The target is polyprenol monophosphomannose synthase from a Nitrososphaerales archaeon, an enzyme that attaches mannose to a lipid carrier; the sequence used here may be one domain of it. The binder is a nanobody. Every structure and every outcome below was computed by a structure prediction model; nothing was tested at the bench, so whether any of these designs binds is unknown.

Target sequence: MARIAILIPTYNERDNIPILIDDIFKILSNGHDVHIVVIDDNSPDGTAQVVKKVSEHKNNVHLLSRPGKYGIGSAYIDGLIWSGSNLSPDVFVQMDADLSHPSYYLPELVKNILEGYDVVIGSRYVEGGGSVSWSWRRKMISKGANLITRLLLRIREKDATSGFRALSIRAVHKLLGFNLSSKGYAYQIESLFLYSKLKLPIKEVPILFFERRKGMTKLSISEITSFALLIIRMSMTRFRIFN

Starting nanobody sequence: QVQLVESGGGLVQAGDSLRLSCAASGRISSYYAMGWFRQALGKEREFVAVISWSDGSTYYTDSVKGRFTISRDNAKNTVYLQMNSLKPEDTAVYYCARGFADPEYLSRNQRYWFYWGQGTQVTVSS

Folding the sequences together gives this model.
């Protein structure tokens, strides 16, 4: 029996969030004290109102409303702080709202934290993992960005960019003592880099990732350059803090 | 559920000392820190001091360094604020709070403090 906080950042996820909440409770409630913390960035589509209605009938569903979009990393930081302060969870889980992370992987993520790992990553790139319905171009771009990240930061884990993760209270406490600069998907990379440098025990669990939408937008040269510069800066500047 | 109860406030003269206490109703894990804030009439709440529950490390705002001392009693789940050489500008409602992060990080980030007590009034007359 453990207390689990599931952290779900939302922006325009009105239709998905009640489905996800129900799925999580079905898979995890029968052995654990499950709390769901939705961090909504002022969705215009009524996402917050849907969550608030659920929370009125379930004392283990929580809504954190933010006045706007300040990046997924800042949403997770707010959620982690609130959860640690108010719930004292044994396990924290970071998870997307769009149903791309199948809830049936949650028991294994939680189990590995309870067995002594500090970070458990739902991984697309270990044996048994993958991405369903991704275009071949999107697979290549994702794998390429991930590989560059791993090489530059010397990250052992195969999937450095997965957003589906379980964390121990120790990992969260260490993360919150470090002043992360990343707001977007680089939050996942920056936090994993920290865990790796602290030599926390990390495990990857295979998952099948389900693409919600096809990507028609190509990364601009400016975006690729900005990402590369951020990774290089992390490898040079952040190492000095820990040395 | 954690409840925080402050005590020890009152009316004193400039130069006097006063000791505030804050009792927590539940166990405080080593991952937490306890701290004090104050709010003078018509001003924003400001950080005063923080102590780590595990190793006892402390951090103070500049205006109270050398005069105020934060301490803890882990067995009693109680944090104390010893206030010496009090000045009229120390007049405020003093609040106890709990934070979930490193003490220095918490000293810079007021929004990361939760479980605020009701406050205790400290009035320093000249």

Residues are numbered sequentially along each chain, not by an antibody scheme.

The site on the target is built mainly from two helical stretches. One runs from I77 to N86 and offers greasy side chains (I77, I81, W82), an acid (D78) and, near its end, the small residues G84 and S85. The other contributes I169, R170, V172, H173 and L176. The strand residues R3, L64 and F92 and the loop residues S88 and D90 lie around them.

The starting nanobody met this surface with CDR1 and CDR3. In CDR1, Y31 packed on I169, R170 and H173, and its backbone hydrogen-bonded to H173, while the side chain of Y32 hydrogen-bonded to S88 and to the backbone of G84. In CDR3, F100 sat among G84, S85, F92, I169, V172 and L176. R98 hydrogen-bonded to the backbone of S85, R111 formed a salt bridge with D78, and Y112, F114 and Y115 covered I81, W82, S85 and N86. This design was the first reference. Each step changed the current reference, and a replacement was kept only if the prediction improved.

## Step 1: Y31R, D102S and R111G

This step combined one CDR1 replacement, Y31R, with two in CDR3, D102S and R111G. The triple variant was predicted to bind worse than the reference, which stayed in place. In the reference, Y31 lay on I169, R170 and H173, D102 rested against G177, and R111 paired with D78. The model could not place any of the three new side chains with confidence. Glycine has no charge to offer D78, which may have contributed, but the three effects cannot be separated.

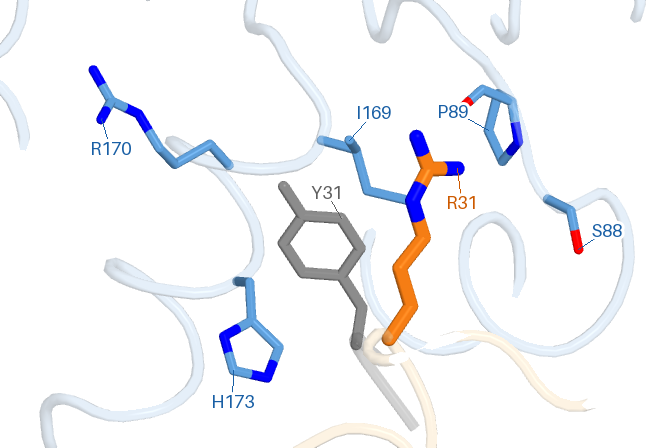
Close-up of Y31R, laid onto the earlier design's pose, near target residues I169, R170 and H173, with the old side chain gray, the new one orange and the target's residues blue. Throughout, dashed lines are the polar contacts of just the one model drawn; the description keeps to bonds found in a majority of the models.

## Step 2: R111Y

Here R111, in CDR3, became tyrosine on its own. The variant was less likely to bind, by the model, and was dropped. The arginine had made a salt bridge with the target's D78; the tyrosine had no reliable placement. A neutral ring cannot replace a positive charge facing an acid, which probably explains the loss.

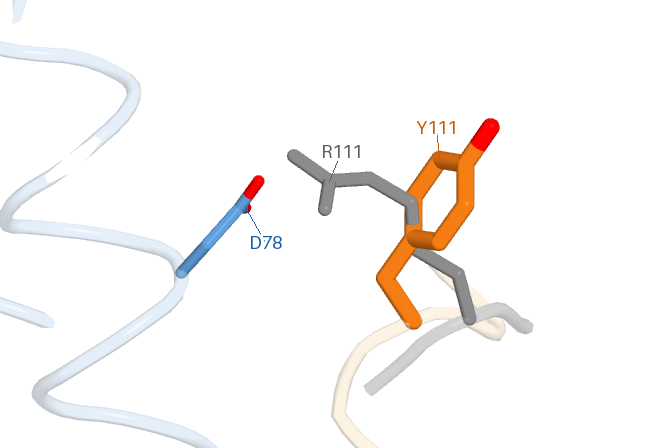
Close-up of R111Y, laid onto the earlier design's pose, beside target residue D78.

## Step 3: R111H

The same CDR3 position was given histidine. Again the predicted effect was negative, and the reference did not change. The salt bridge to D78 was once more the contact at stake, and the model was unsure where the histidine would sit. Histidine is usually mostly uncharged at neutral pH, so it was likely a weak stand-in for arginine.

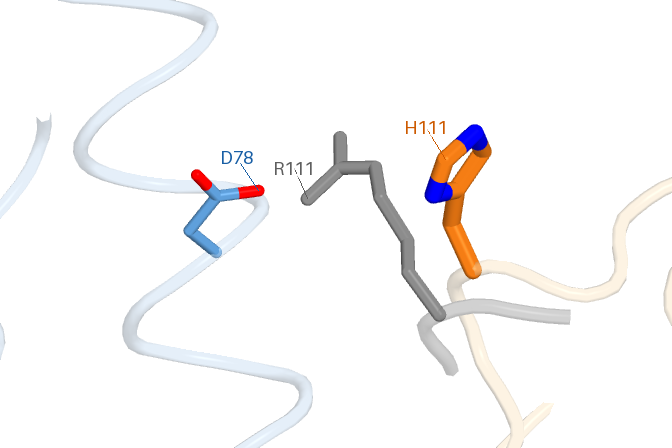
Close-up of R111H beside target residue D78.

## Step 4: Y105F

This replacement, also in CDR3, removed only the hydroxyl group of Y105. The modelled interface improved, and Y105F became part of the new reference. Y105 had made only marginal contact with L176, whereas F105 packed on I81. Elsewhere, Y32 no longer packed on G84, though it kept its hydrogen bonds. The gain may reflect a purely nonpolar ring suiting a greasy neighbour better than one carrying a hydroxyl.

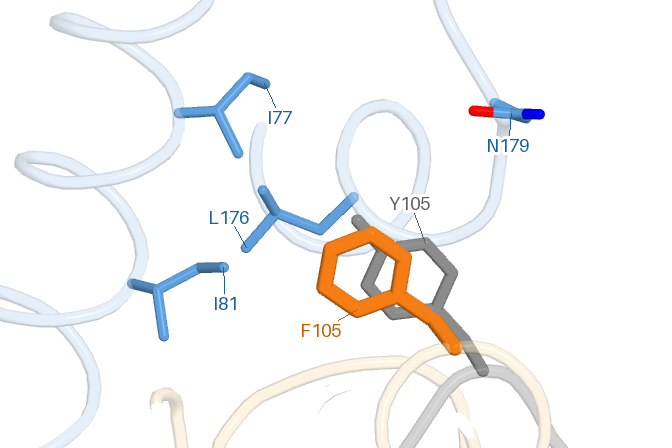
Close-up of Y105F near target residues I77, I81, L176 and N179.

## Step 5: F100E

Glutamate took the place of F100, in CDR3. The result was a much poorer predicted binder, so F100 was retained. The phenylalanine touched six target residues: G84, S85, F92, I169, V172 and L176. No trustworthy position emerged for the glutamate. Putting a negative charge into a largely nonpolar pocket is the likely problem.

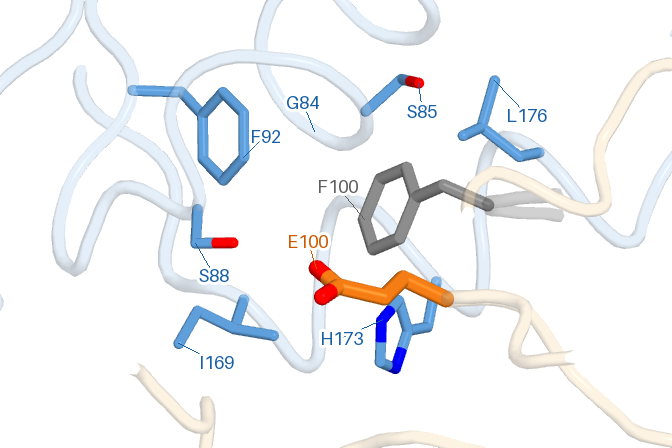
Close-up of F100E among target residues G84, S85, F92, I169 and L176.

## Step 6: R111Y

Tyrosine was tried at position 111 again, this time on the reference containing F105. The variant was predicted to bind far worse, a larger drop than the same replacement had shown in the earlier background. R111 still had its salt bridge with D78, and the tyrosine again lacked a dependable pose. Loss of the charge pairing remains the simplest explanation, although it does not account for the difference in size.

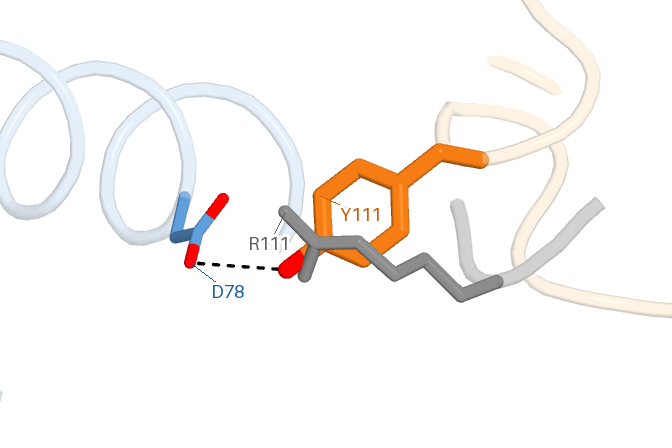
Close-up of R111Y beside target residue D78, in the reference carrying F105.

## Step 7: A101L

At A101, next to F100 in CDR3, leucine replaced alanine. By the model, the variant was far less likely to bind, and the reference held. The small alanine had packed on L176. Leucine is also nonpolar, but the prediction did not settle on a place for it. Its extra bulk may have been hard to accommodate.

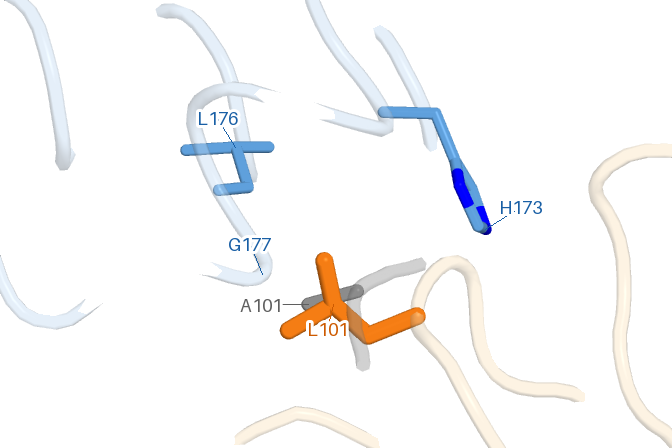
Close-up of A101L near target residues H173, L176 and G177.

## Step 8: Y115K

Y115, near the end of CDR3, was exchanged for lysine. The modelled interface deteriorated sharply, and the replacement was rejected. In the reference, the tyrosine packed on N86. The lysine's position could not be predicted with confidence. A flexible charged chain lacks the flat ring that had covered N86, a plausible reason for the loss.

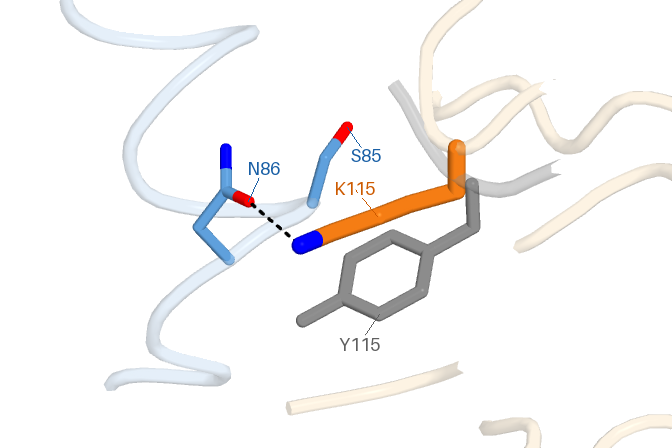
Close-up of Y115K near target residues S85 and N86.

## Step 9: D102L

This step put leucine at D102 in CDR3. It gave a poorer predicted binder, by a plain rather than a large margin, and the reference was kept. D102 had packed on G177, while the leucine was left without a confident placement. The replacement removed a charge and added a greasy side chain, but this single contact does not show which mattered.

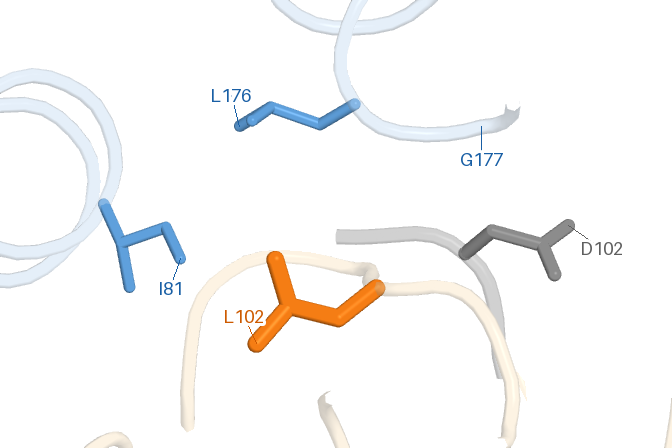
Close-up of D102L near target residues I81, L176 and G177.

## Step 10: F105V

Valine was tested at F105 in CDR3. The predicted effect was strongly negative, so phenylalanine stayed. F105 had packed on I81, and the model offered no secure pose for valine. Both side chains are nonpolar, which suggests that the size or aromatic character of the ring counted, not just its greasiness.

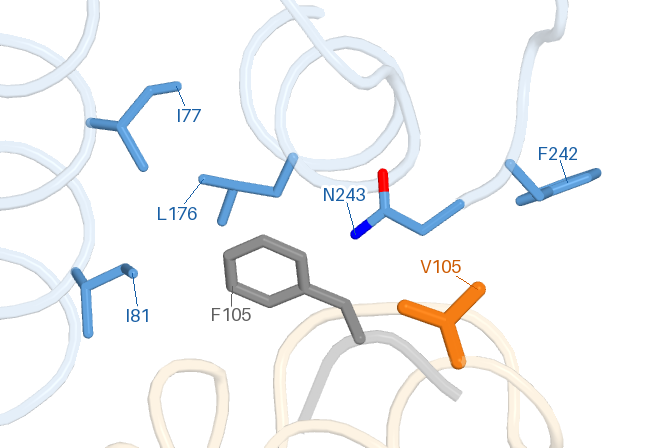
Close-up of F105V near target residues I77, I81, L176 and N243.

## Step 11: Y32A, Y112H and Y115W

Three tyrosines changed together: Y32A in CDR1, with Y112H and Y115W in CDR3. The combination was predicted to bind far worse and was discarded. Y32 had hydrogen-bonded to S88 and the backbone of G84, Y112 had packed on D78 and I81 with a hydrogen bond to D78, and Y115 had covered N86. None of the new side chains was placed reliably. Alanine cannot make the side-chain hydrogen bonds of Y32, one possible contribution among three that remain entangled.

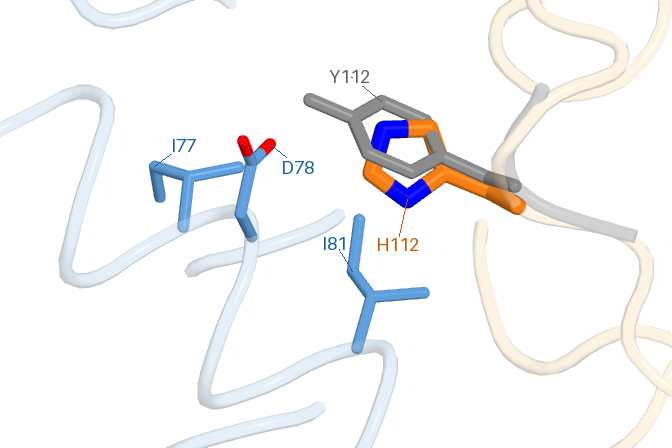
Close-up of Y112H, laid onto the earlier design's pose, near target residues I77, D78 and I81.

## Step 12: F100Y

F100 returned to the test, now as tyrosine, which adds just a hydroxyl. The variant was a far poorer predicted binder, and the reference stood. The same six-residue pocket surrounded the phenylalanine, and the tyrosine had no confident pose within it. The added polar group may be poorly tolerated in such nonpolar surroundings.

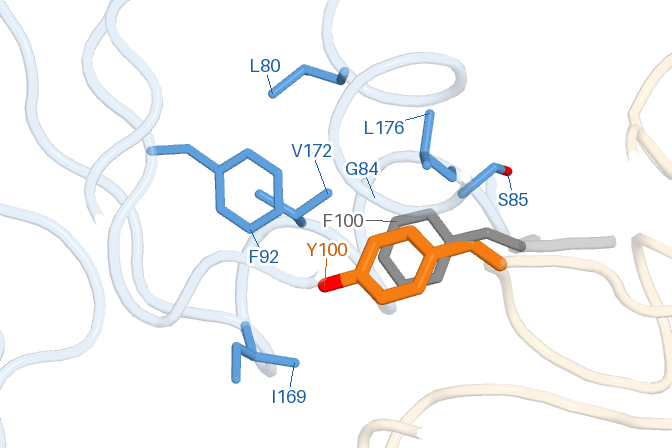
Close-up of F100Y among target residues L80, G84, S85, F92, I169, V172 and L176.

## Step 13: Y31R, Y32D and F105Y

This step joined two CDR1 replacements, Y31R and Y32D, with F105Y in CDR3. The predicted effect was negative and large, leaving the reference unchanged. Y31 had packed on I169, R170 and H173, Y32 had hydrogen-bonded to G84's backbone and S88, and F105 had lain on I81. All three replacements were left without a clear pose. Arginine at 31 would bring a positive charge towards the target's R170, a possible penalty, but no single change can be blamed.

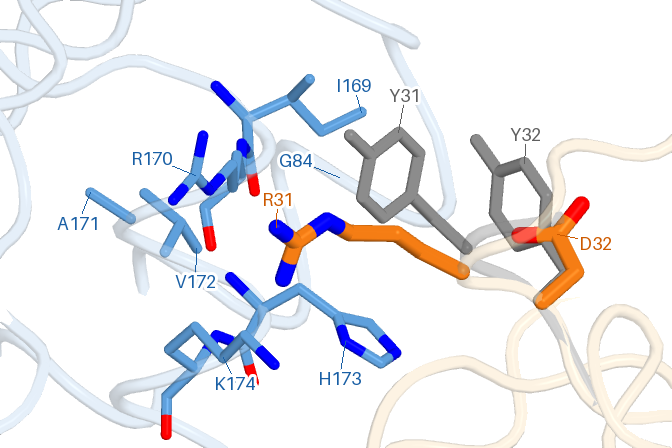
Close-up of Y31R and Y32D, laid onto the earlier design's pose, near target residues G84, I169, R170 and H173.

## Step 14: Y112R

Arginine replaced Y112 in CDR3. The variant was much less likely to bind, by the model, and was not adopted. Y112 had packed on D78 and I81 and hydrogen-bonded to D78. Arginine could in principle attract that acid, yet it found no confident position. The tyrosine's aromatic surface against I81 was probably worth more here than added charge.

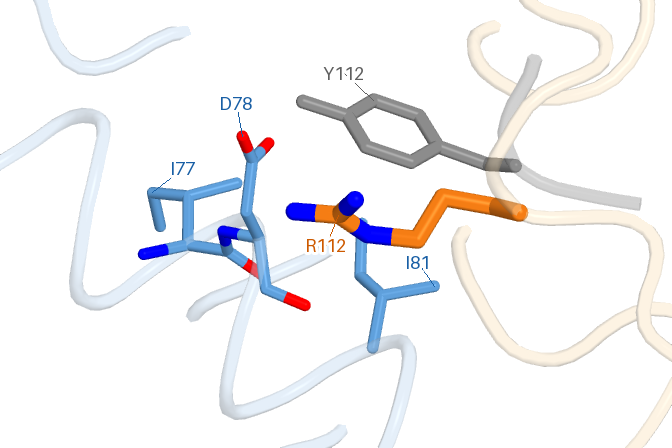
Close-up of Y112R, laid onto the earlier design's pose, near target residues I77, D78 and I81.

## Step 15: F114Y

F114, in CDR3, gained a hydroxyl by becoming tyrosine. This variant was predicted to bind better and became the new reference. Y114 kept the packing of F114 on I81, W82 and S85. The listed change lay next door, where Y115 gained a hydrogen bond to N86. That added polar contact may have helped, though the link to position 114 is indirect.

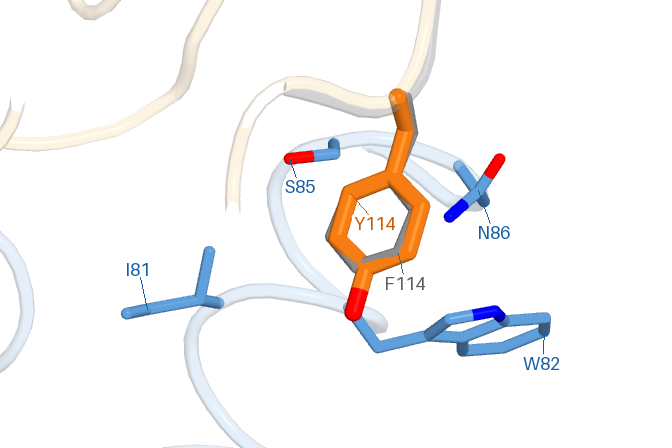
Close-up of F114Y near target residues I81, W82, S85 and N86.

## Step 16: Y32N, A33V and Y114F

Two CDR1 replacements, Y32N and A33V, were joined by Y114F in CDR3, which restored the original phenylalanine. The trio was a better predicted binder, and all three entered the reference. N32 preserved both hydrogen bonds, to S88 and the backbone of G84. V33, like A33, had no steady target contact. F114 packed on L64, D78, I81 and W82, giving up S85.

Elsewhere, R27 in CDR1 gained packing on S88 and a hydrogen bond to its backbone, but sat close to the like-charged R3. Y31's backbone hydrogen bond to H173, D102's packing on G177 and F105's packing on I81 disappeared. The new contacts may have outweighed these losses, but the credit cannot be divided among the replacements.

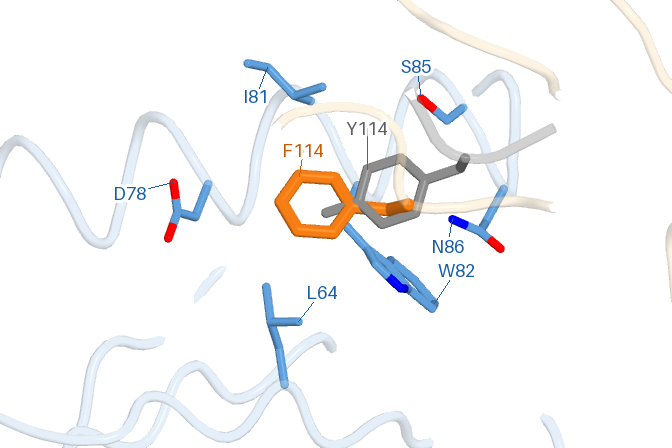
Close-up of Y114F near target residues L64, D78, I81, W82 and S85.

## Step 17: S29T

Threonine replaced S29 in CDR1, adding one methyl group. The variant was predicted to bind worse, and the reference remained. Both side chains only grazed S88 and I169. F114 lost its packing on L64, which may be related, but the contacts do not clearly explain the result.

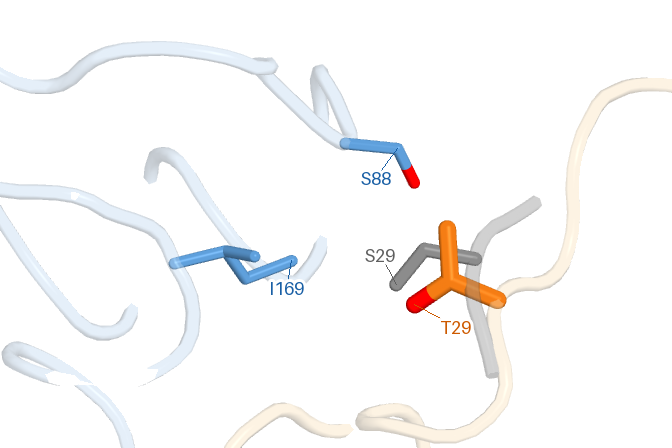
Close-up of S29T near target residues S88 and I169.

## The resulting design

The best design was therefore the one from step 16. It differs from the start by Y32N, A33V and Y105F, and is predicted to bind far better, with moderate confidence in the modelled interface.

Final nanobody sequence: QVQLVESGGGLVQAGDSLRLSCAASGRISSYNVMGWFRQALGKEREFVAVISWSDGSTYYTDSVKGRFTISRDNAKNTVYLQMNSLKPEDTAVYYCARGFADPEFLSRNQRYWFYWGQGTQVTVSS

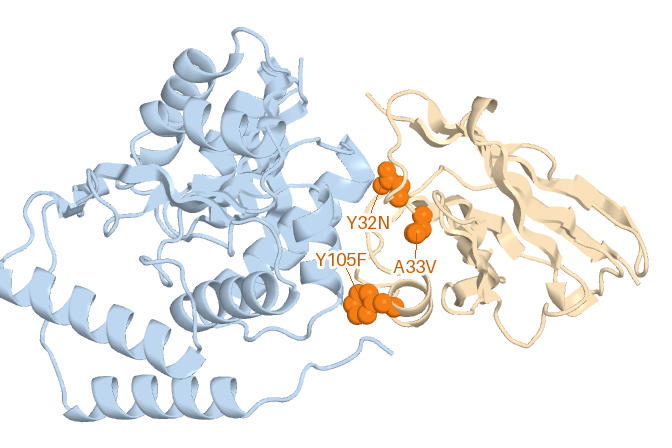
The whole complex, with the target pale blue, the nanobody pale orange and the side chains that differ from the start shown as orange spheres.

## What this target wants from a binder

The predictions favor a nonpolar aromatic at position 100, set among G84, S85, F92, I169, V172 and L176: both glutamate and tyrosine were strongly disfavored. They also favor arginine at 111, facing D78, since tyrosine and histidine each lowered the prediction alone.

Tyrosine is favored at 112, against I77 and I81, and at 115, against N86; a long charged chain did badly at either. Position 114 needs an aromatic over I81 and W82. Phenylalanine and tyrosine both appeared in improved designs, so the hydroxyl's value depends on the background.

At 105, phenylalanine beat tyrosine and valine, although its contact with I81 was absent from the final model. Alanine at 101 should stay small, judging by leucine, and leucine at 102 is also best avoided.

CDR1 lessons are less certain. Asparagine at 32 kept the polar links to G84 and S88, while alanine and aspartate appeared only in failed combinations. Y31 is worth keeping against I169, R170 and H173, but arginine there was never tested alone. R27 ended up near S88 and D90, with a salt bridge to D90, despite the nearby positive charge of R3.